# Side-chain changes in a minibinder against a terminase small subunit

## The starting interface

The starting design was an 85-residue helical minibinder directed at a terminase small subunit from Streptomycetaceae, possibly a single domain of that protein. All structures and outcomes described here were computed, and none reflects a measured affinity.

Target sequence: MIADEVRAELDNLAVTSISPGMAAVAVKLAETLDALESGDSPTSQAVVADKLATIMARLRVLAPVKSEGDSVDDIARQRDKRRAEAQSRATGSD

Starting binder sequence: GSSRAFIAIGNRLANRFEDVAESPEDEEEWDAVMEGIKVLVELASLLDGESGRIILEAAENILDALEEKSDNEDVEEALEFLEEL

Predicted starting complex, target first:
């Protein structure tokens, strides 16, 4: 579900406490996008997706500098882990 | 960087508009798909490398489907624009 991915992204960015209003709107838009189905207007899907992407991009800009100090090592280790997983998958694939 | 949220948004939108583009029912659906393409391009610009490429490829697939249904010059222009990216 898109709402699940948005919630996870907001937690990773640590922006919910910084901008709870925009974070709540982002989650609501994601829930709306999840609820829109093939029977609903595709115009509505495009508009909701656009607003959600815009808000998420703005929240990424607002992400605290704290990720610079405490999170940087974690990010680097996650990227190393992800790279190692991708390499293992490429070599161990059946 | 790569965002699972942006990727999820892009994939959902692409899947919906691939279906619409296969059989657009009216001009409103047509316009919505073209707006969706603009959103996909924007999402791709917010993503790094591989993820952005996947979203742009989805946009091309949607435009190819529209081109099969219509002689719309805007679709051809959009396809040429995507090739430059």
């Amino acid at each position: 579900m898109i709402a699940d991915e948005v919630r996870a992204e907001l937690d990773n960015l640590a922006v919910t406490s910084i901008s709870p209003g925009m974070a709540a709107v982002a989650v609501k838009l994601a829930e709306t996008l999840d609820a829109l189905e093939s029977g609903d207007s595709p115009t509505s899907q495009a508009v909701v997706a656009d607003k959600l992407a815009t808000i998420m991009a703005r929240l990424r800009v607002l992400a605290p500098v704290k990720s610079e100090g405490d999170s940087v090592d974690d990010i680097a280790r996650q990227r190393d882990k992800r790279r190692a997983e991708a390499q293992s998958r490429a070599t161990g694939s059946d | 960087g790569s965002s699972r949220a942006f990727i999820a948004i892009g994939n959902r939108l692409a899947n919906r508009f691939e279906d619409v583009a296969e059989s657009p029912e009216d001009e409103e659906e047509w316009d919505a798909v073209m707006e969706g393409i603009k959103v996909l391009v924007e999402l791709a610009s917010l993503l790094d490398g591989e993820s952005g490429r996947i979203i742009l490829e989805a946009a091309e697939n949607i435009l190819d489907a529209l081109e099969e249904k219509s002689d719309n010059e805007d679709v051809e222009e959009a396809l040429e624009f995507l090739e430059e990216l």

Binder helix 1 lay along a largely helical target surface. A5 rested on target E5, V6 and E9, F6 on target A53, M56 and R60, and I9 on target L33, A49 and L52. R4 and R12 formed salt bridges with target E5 and D34, respectively, and R16 hydrogen-bonded to the target backbone at S38 and D40. Helix 2 ran alongside, from target P42 to A57.

Each trial was built on and compared with the incumbent, the best design up to that point. Mutations and unlabelled residues belong to the binder.

## The face of helix 1

In trial 1, adding A8L made no appreciable difference to predicted binding. Leucine kept alanine's contact with target E5 and also reached target I75, while R4 and I7 picked up contacts with target residues 71–74. These additions brought no evident benefit, and the starting design remained the incumbent.

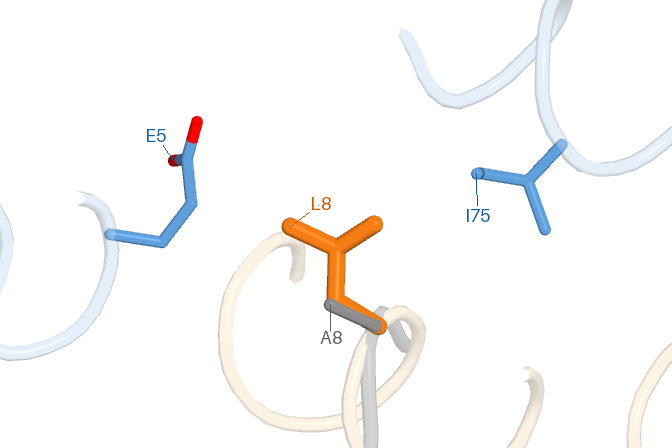
A8L beside target E5 and I75, with the old side chain in gray, the new one in orange and target residues in blue. These views use one predicted model apiece and draw its polar contacts as dashes; the discussion ignores those that don't recur across predictions.

Under I9V/E28K, in trial 2, the modelled interface became neither stronger nor weaker. The shorter valine still met target L33, A49 and L52, and residue 28 only grazed target T43 with either charge. Preserved packing probably explained the tolerance, and the pair was not kept.

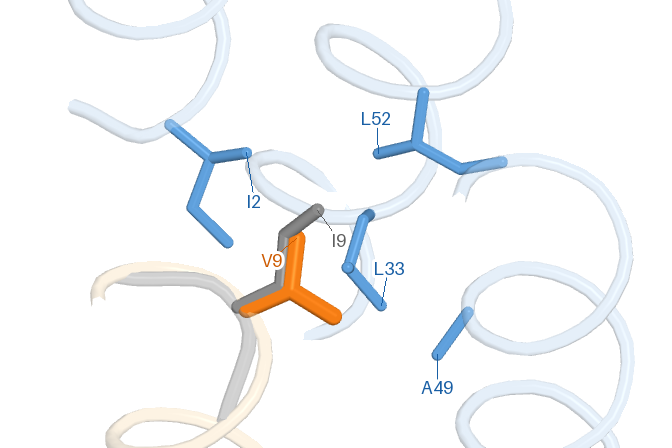
I9V among target I2, L33, A49 and L52.

L13S/F17I, in trial 3, was likely neutral for binding. Serine largely gave up leucine's packing on target Q45 and A49, and isoleucine lost the ring's contacts with target P42 and A46. New hydrogen bonds from R12 to target Q45 and from R16 to the backbone of target E37 may have compensated. The incumbent was unchanged.

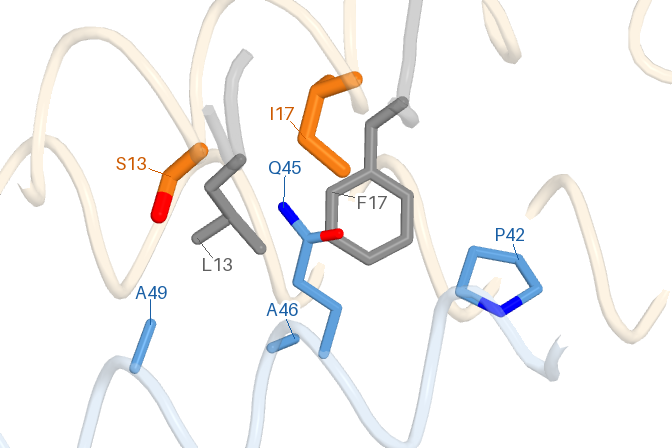
L13S and F17I opposite target P42, Q45, A46 and A49.

## Helix 1 and the target loop

In trial 4, predicted binding strength for A5V/R12K was higher than for the incumbent. Valine retained alanine's contacts and extended to target M56, adding nonpolar surface. Lysine exchanged arginine's salt bridge with target D34 for hydrogen bonds to the target backbone at L33, D34 and L36, where exposed carbonyls near a helix end would suit an ammonium group. S2 also gained hydrogen bonds to target E9. Neither mutation could be credited alone, and both were carried forward.

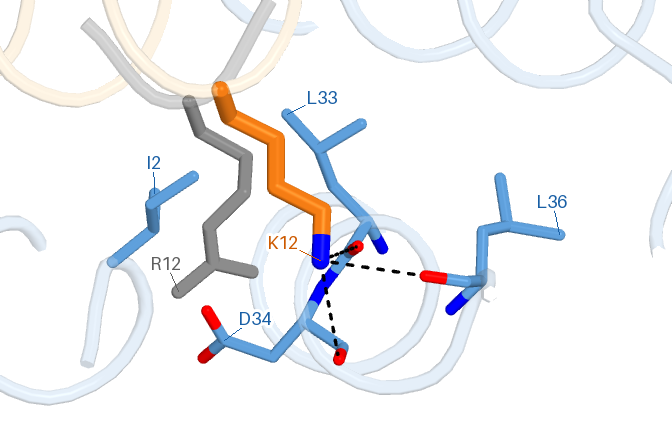
R12K beside target I2, L33, D34 and L36.

Trial 5 introduced R4K/A8E/R16N, and the computed outcome was essentially no change. Lysine preserved the salt bridge with target E5, although E8 put a like charge beside that same residue. Asparagine lost arginine's bonds to the backbone of target S38 and D40, but bonded to target Q45 and the backbone of target L36 and lay against target E37. Gains and losses may have cancelled, and the set was dropped.

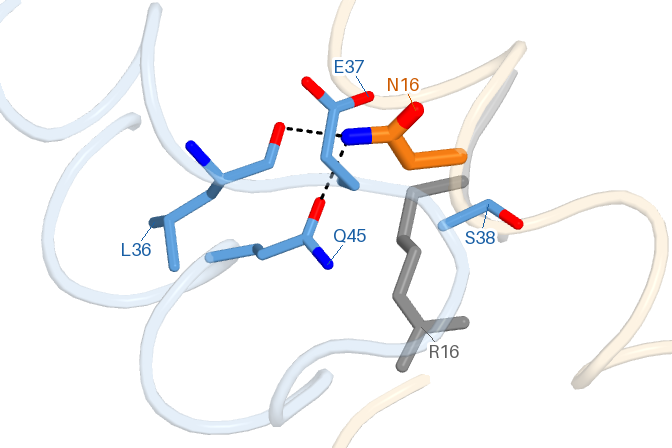
R16N beside target L36, E37, S38 and Q45.

In trial 6, adding R16M weakened predicted binding. Methionine still touched target P42 and Q45 but could not reproduce arginine's backbone hydrogen bonds, and K12 lost its bond to target D34. Unlike asparagine, it found no replacement contacts at target L36 and E37, which plausibly accounted for the decline. Arginine was retained.

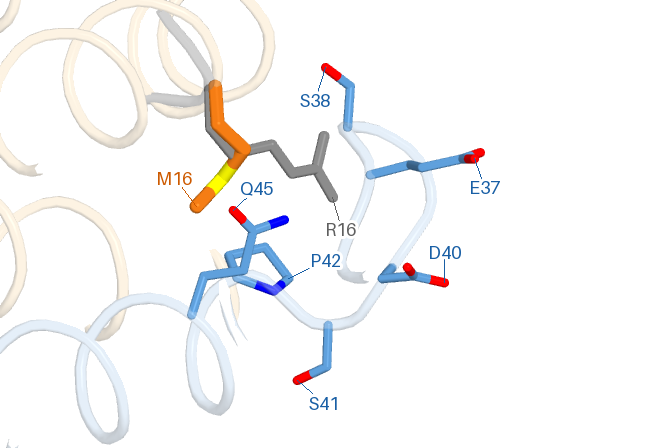
R16M near target E37, S38, D40, P42 and Q45.

Under K12L/E42Q/L46I, in trial 7, the interface was predicted to be about as strong as before. Leucine kept the packing on target I2 and L33 but gave up lysine's hydrogen bonds. Glutamine removed a like charge beside target D50, and isoleucine drew back from target A57. Reduced repulsion and a new bond from R16 to target Q45 may have offset the losses. The incumbent stayed.

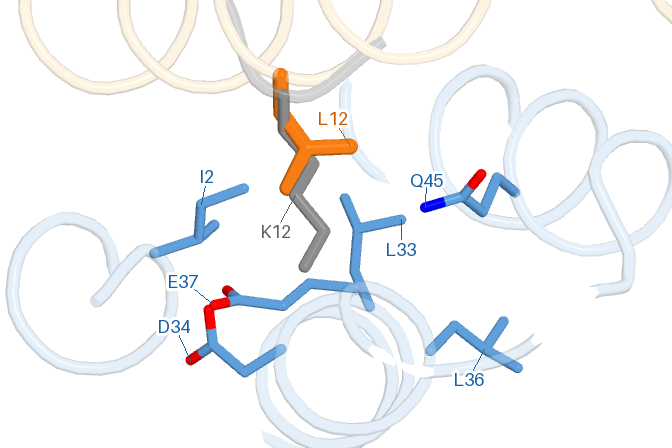
K12L near target I2, L33, D34 and L36.

## Helix 2 and the ends of the interface

E35L/V39S/L46H, in trial 8, was likely detrimental to binding. L35 gained packing on target A46, but serine lost valine's fit against target A49 and D50, and histidine scarcely reached target A57. S2 also lost its bonds to target E9, though S3 formed one. Polar side chains were probably poor partners for this alanine-rich surface, but no single mutation could be blamed. The variant was discarded.

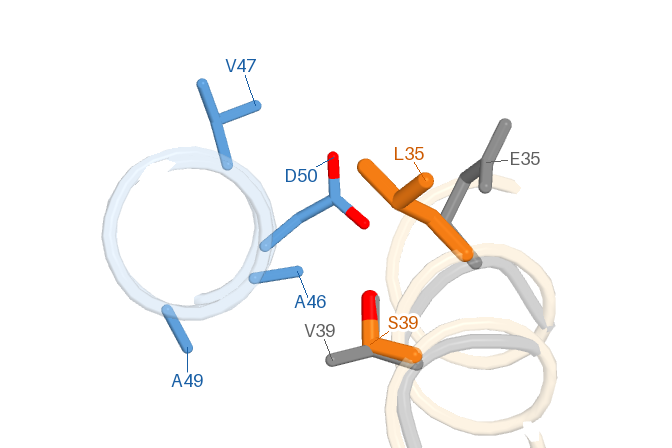
V39S and E35L opposite target A46, V47, A49 and D50.

In trial 9, computed binding strength for G1S/R16L/A32G exceeded that of the incumbent. Leucine gave up arginine's backbone bonds, as methionine had, but settled against target L36 and E37 as well as Q45. Glycine loosened the contact with target P42 and T43, while neighbouring V33 came to rest on target P42. Residue 1 remained only marginally in contact with the target. Better nonpolar fit around the loop was a plausible cause, although the three effects were not separated. This variant became the incumbent.

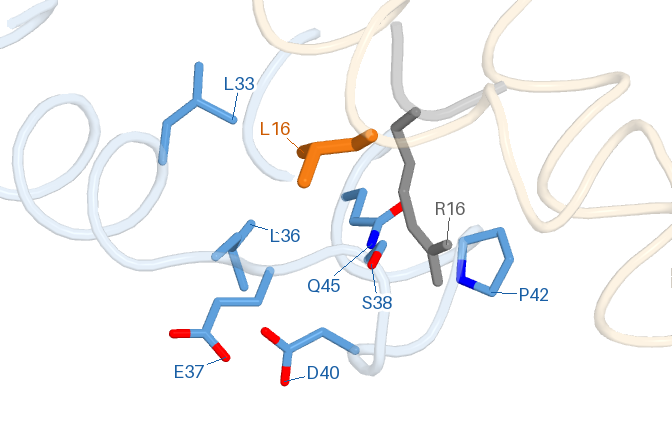
R16L among target L36, E37, S38, P42 and Q45.

Trial 10 made the change S2T/A8L, with no clear effect on predicted binding. Threonine kept serine's hydrogen bonds to target E9, as expected of another hydroxyl side chain, and added contact with target R60. L8 lay against target I2 and E5, which alanine had only brushed. Neither mutation was adopted.

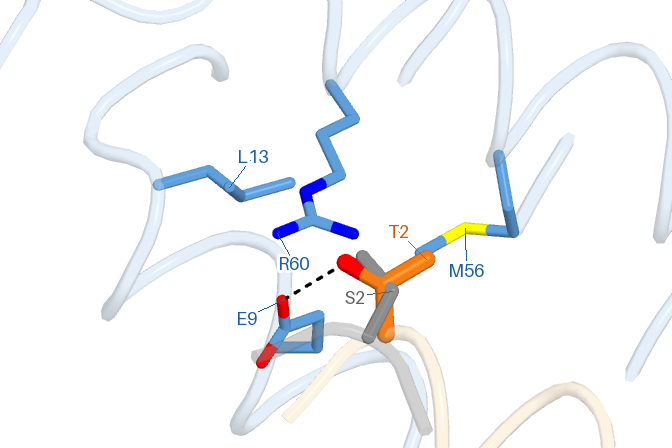
S2T near target E9, L13, M56 and R60.

In trial 11, adding A8L alone again left predicted binding about the same. Leucine made fuller contact with target E5, but covering a charged residue at the rim presumably offered little hydrophobic gain. Alanine was kept.

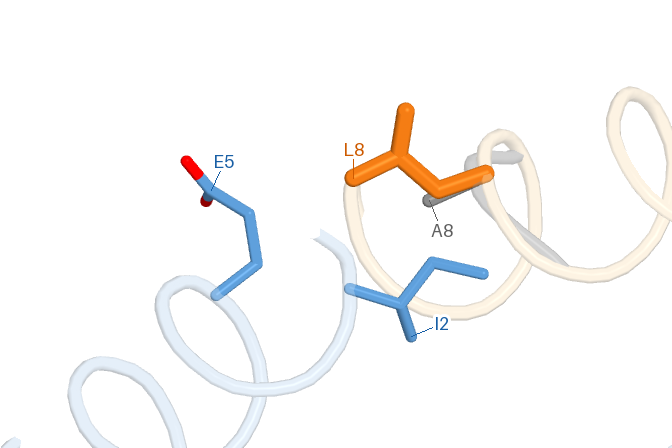
A8L beside target I2 and E5.

## Helix 3 and the central packing

Under G52R, in trial 12, the modelled interface became stronger. Neither glycine nor arginine at this helix 3 position made a lasting contact with the target, so the contacts did not explain the result. Arginine favors a helix more than glycine does and added positive charge to an acidic binder, so the effect may have been indirect. The mutation was carried forward.

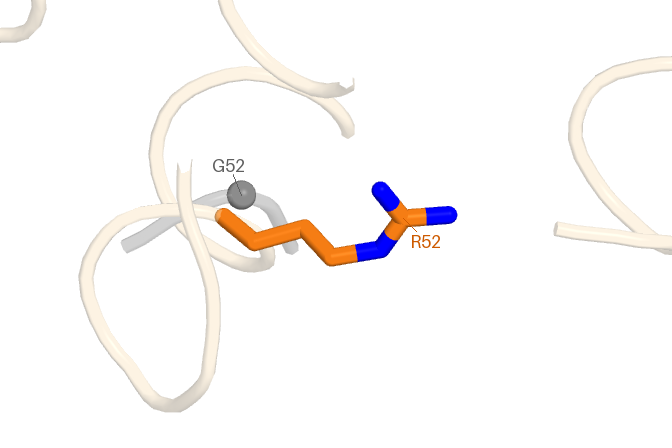
G52R, with no target residue close enough to be drawn.

I9M/L16K, in trial 13, was predicted to be strongly detrimental to binding. Methionine kept contact with target A49, L52 and A53 but traded target L33 for I2. Lysine restored the backbone bonds to target S38 and D40 while giving up leucine's packing on target L36 and E37. F6, F17 and V33 each lost packing too. The spread of these losses suggested a poorer overall fit that hydrogen bonds did not repair, though either mutation could have been responsible. Both were rejected.

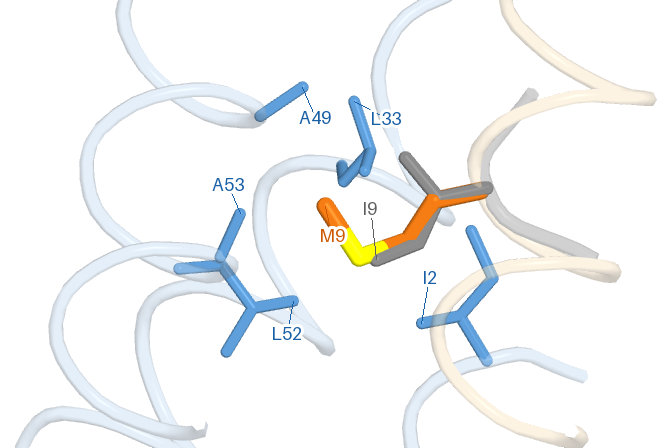
I9M among target I2, L33, A49, L52 and A53.

In trial 14, binding strength for E28K seemed level with the incumbent in the model. Both side chains only skimmed target T43, so the charge reversal probably had no close partner to act on. Glutamate stayed.

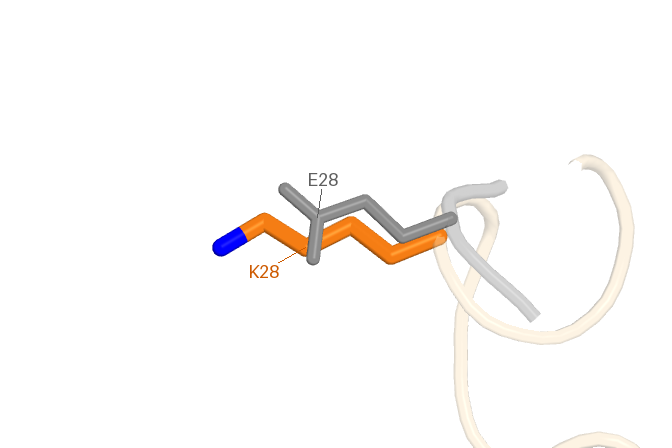
E28K, with no target residue close enough to be drawn.

Trial 15 introduced F6L/V20T/L56A, and the computed outcome was a large decline. The phenylalanine ring had spanned target A53, M56 and A57, whereas leucine hardly reached target A53. Threonine loosened valine's contact with target P42. Residue 56 had no persistent target contact in either form, although shortening it could have disturbed the binder's own packing. Loss of the ring was a plausible but unisolated cause, and the incumbent was retained.

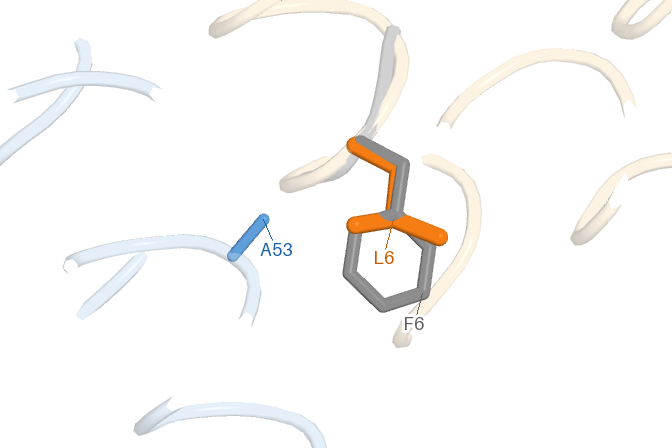
F6L opposite target A53.

## The rim near target A46 and E9

In trial 16, adding A8L/E35L made little difference to predicted binding. The leucines rested on target E5 and A46, respectively, and F6 and L13 gained packing, but S1 and S2 lost their backbone bonds to target E9. The exchange appeared roughly even and was not kept.

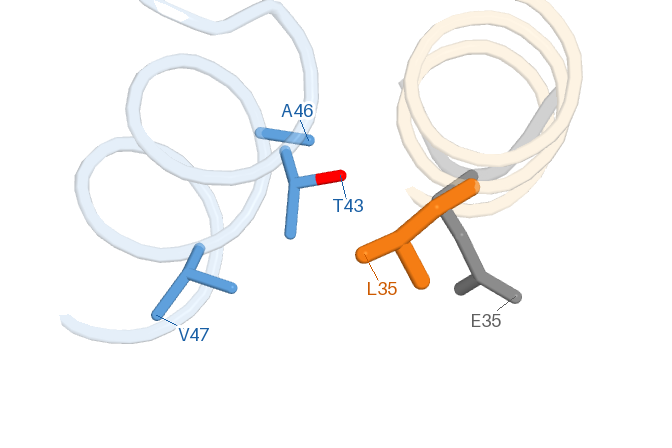
E35L near target T43, A46 and V47.

Under S2T/E35L/N61K, in trial 17, the predicted interface became weaker. T2 preserved the bonds to target E9, L35 again met target A46, and residue 61 on helix 3 stayed clear of the target. Elsewhere, R4 lost packing on target E5 and F6 on target M56. S2T and E35L had each been tolerated in other combinations, so N61K or the combination itself may have been at fault. The set was discarded.

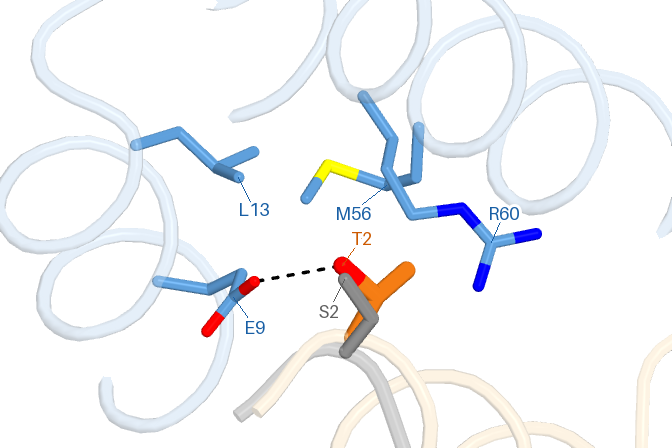
S2T beside target E9, L13, M56 and R60.

E35L alone, in trial 18, was likely neutral for binding. Leucine packed against target A46, which glutamate had only grazed, while S2 lost contact with target R60. The small added patch apparently counted for little, and the incumbent stood.

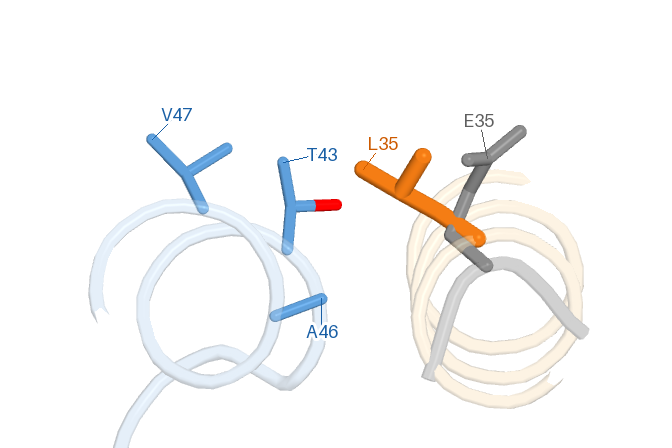
E35L opposite target T43, A46 and V47.

## The final interface

The best design came from trial 12 and carried G1S/A5V/R12K/R16L/A32G/G52R. It was predicted to bind far better than the starting design, and its interface was modelled with confidence.

Final binder sequence: SSSRVFIAIGNKLANLFEDVAESPEDEEEWDGVMEGIKVLVELASLLDGESRRIILEAAENILDALEEKSDNEDVEEALEFLEEL

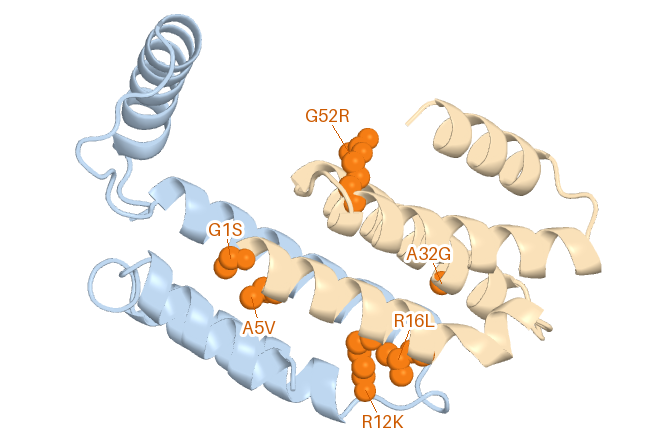
The whole final complex, with the target in pale blue, the binder in pale orange and side chains that differ from the start as orange spheres.

## What the target favors in a binder

The predictions favored a nonpolar face on helix 1: valine at 5 reaching target M56, an aromatic ring at 6 across target A53, M56 and A57, and a branched aliphatic residue at 9 against target L33, A49 and L52. Leucine at 16 against target L36 and E37, and valines at 20 and 39, extended that face. Most of these preferences were inferred from combined mutations.

Polar groups in the favored design lined the edges: a hydroxyl at 2 for target E9, a positive charge at 4 for target E5, and lysine at 12 for the backbone around target D34, although leucine there was tolerated in one combination. Arginine at 52 was favored over glycine without touching the target.

The predictions argued against methionine in place of arginine at 16 and, most strongly, against I9M/L16K and F6L/V20T/L56A. They also disfavored the set that put polar side chains at 39 and 46, and the one containing N61K. Leucine at 8 or 35 and charge reversal at 28 brought no predicted gain.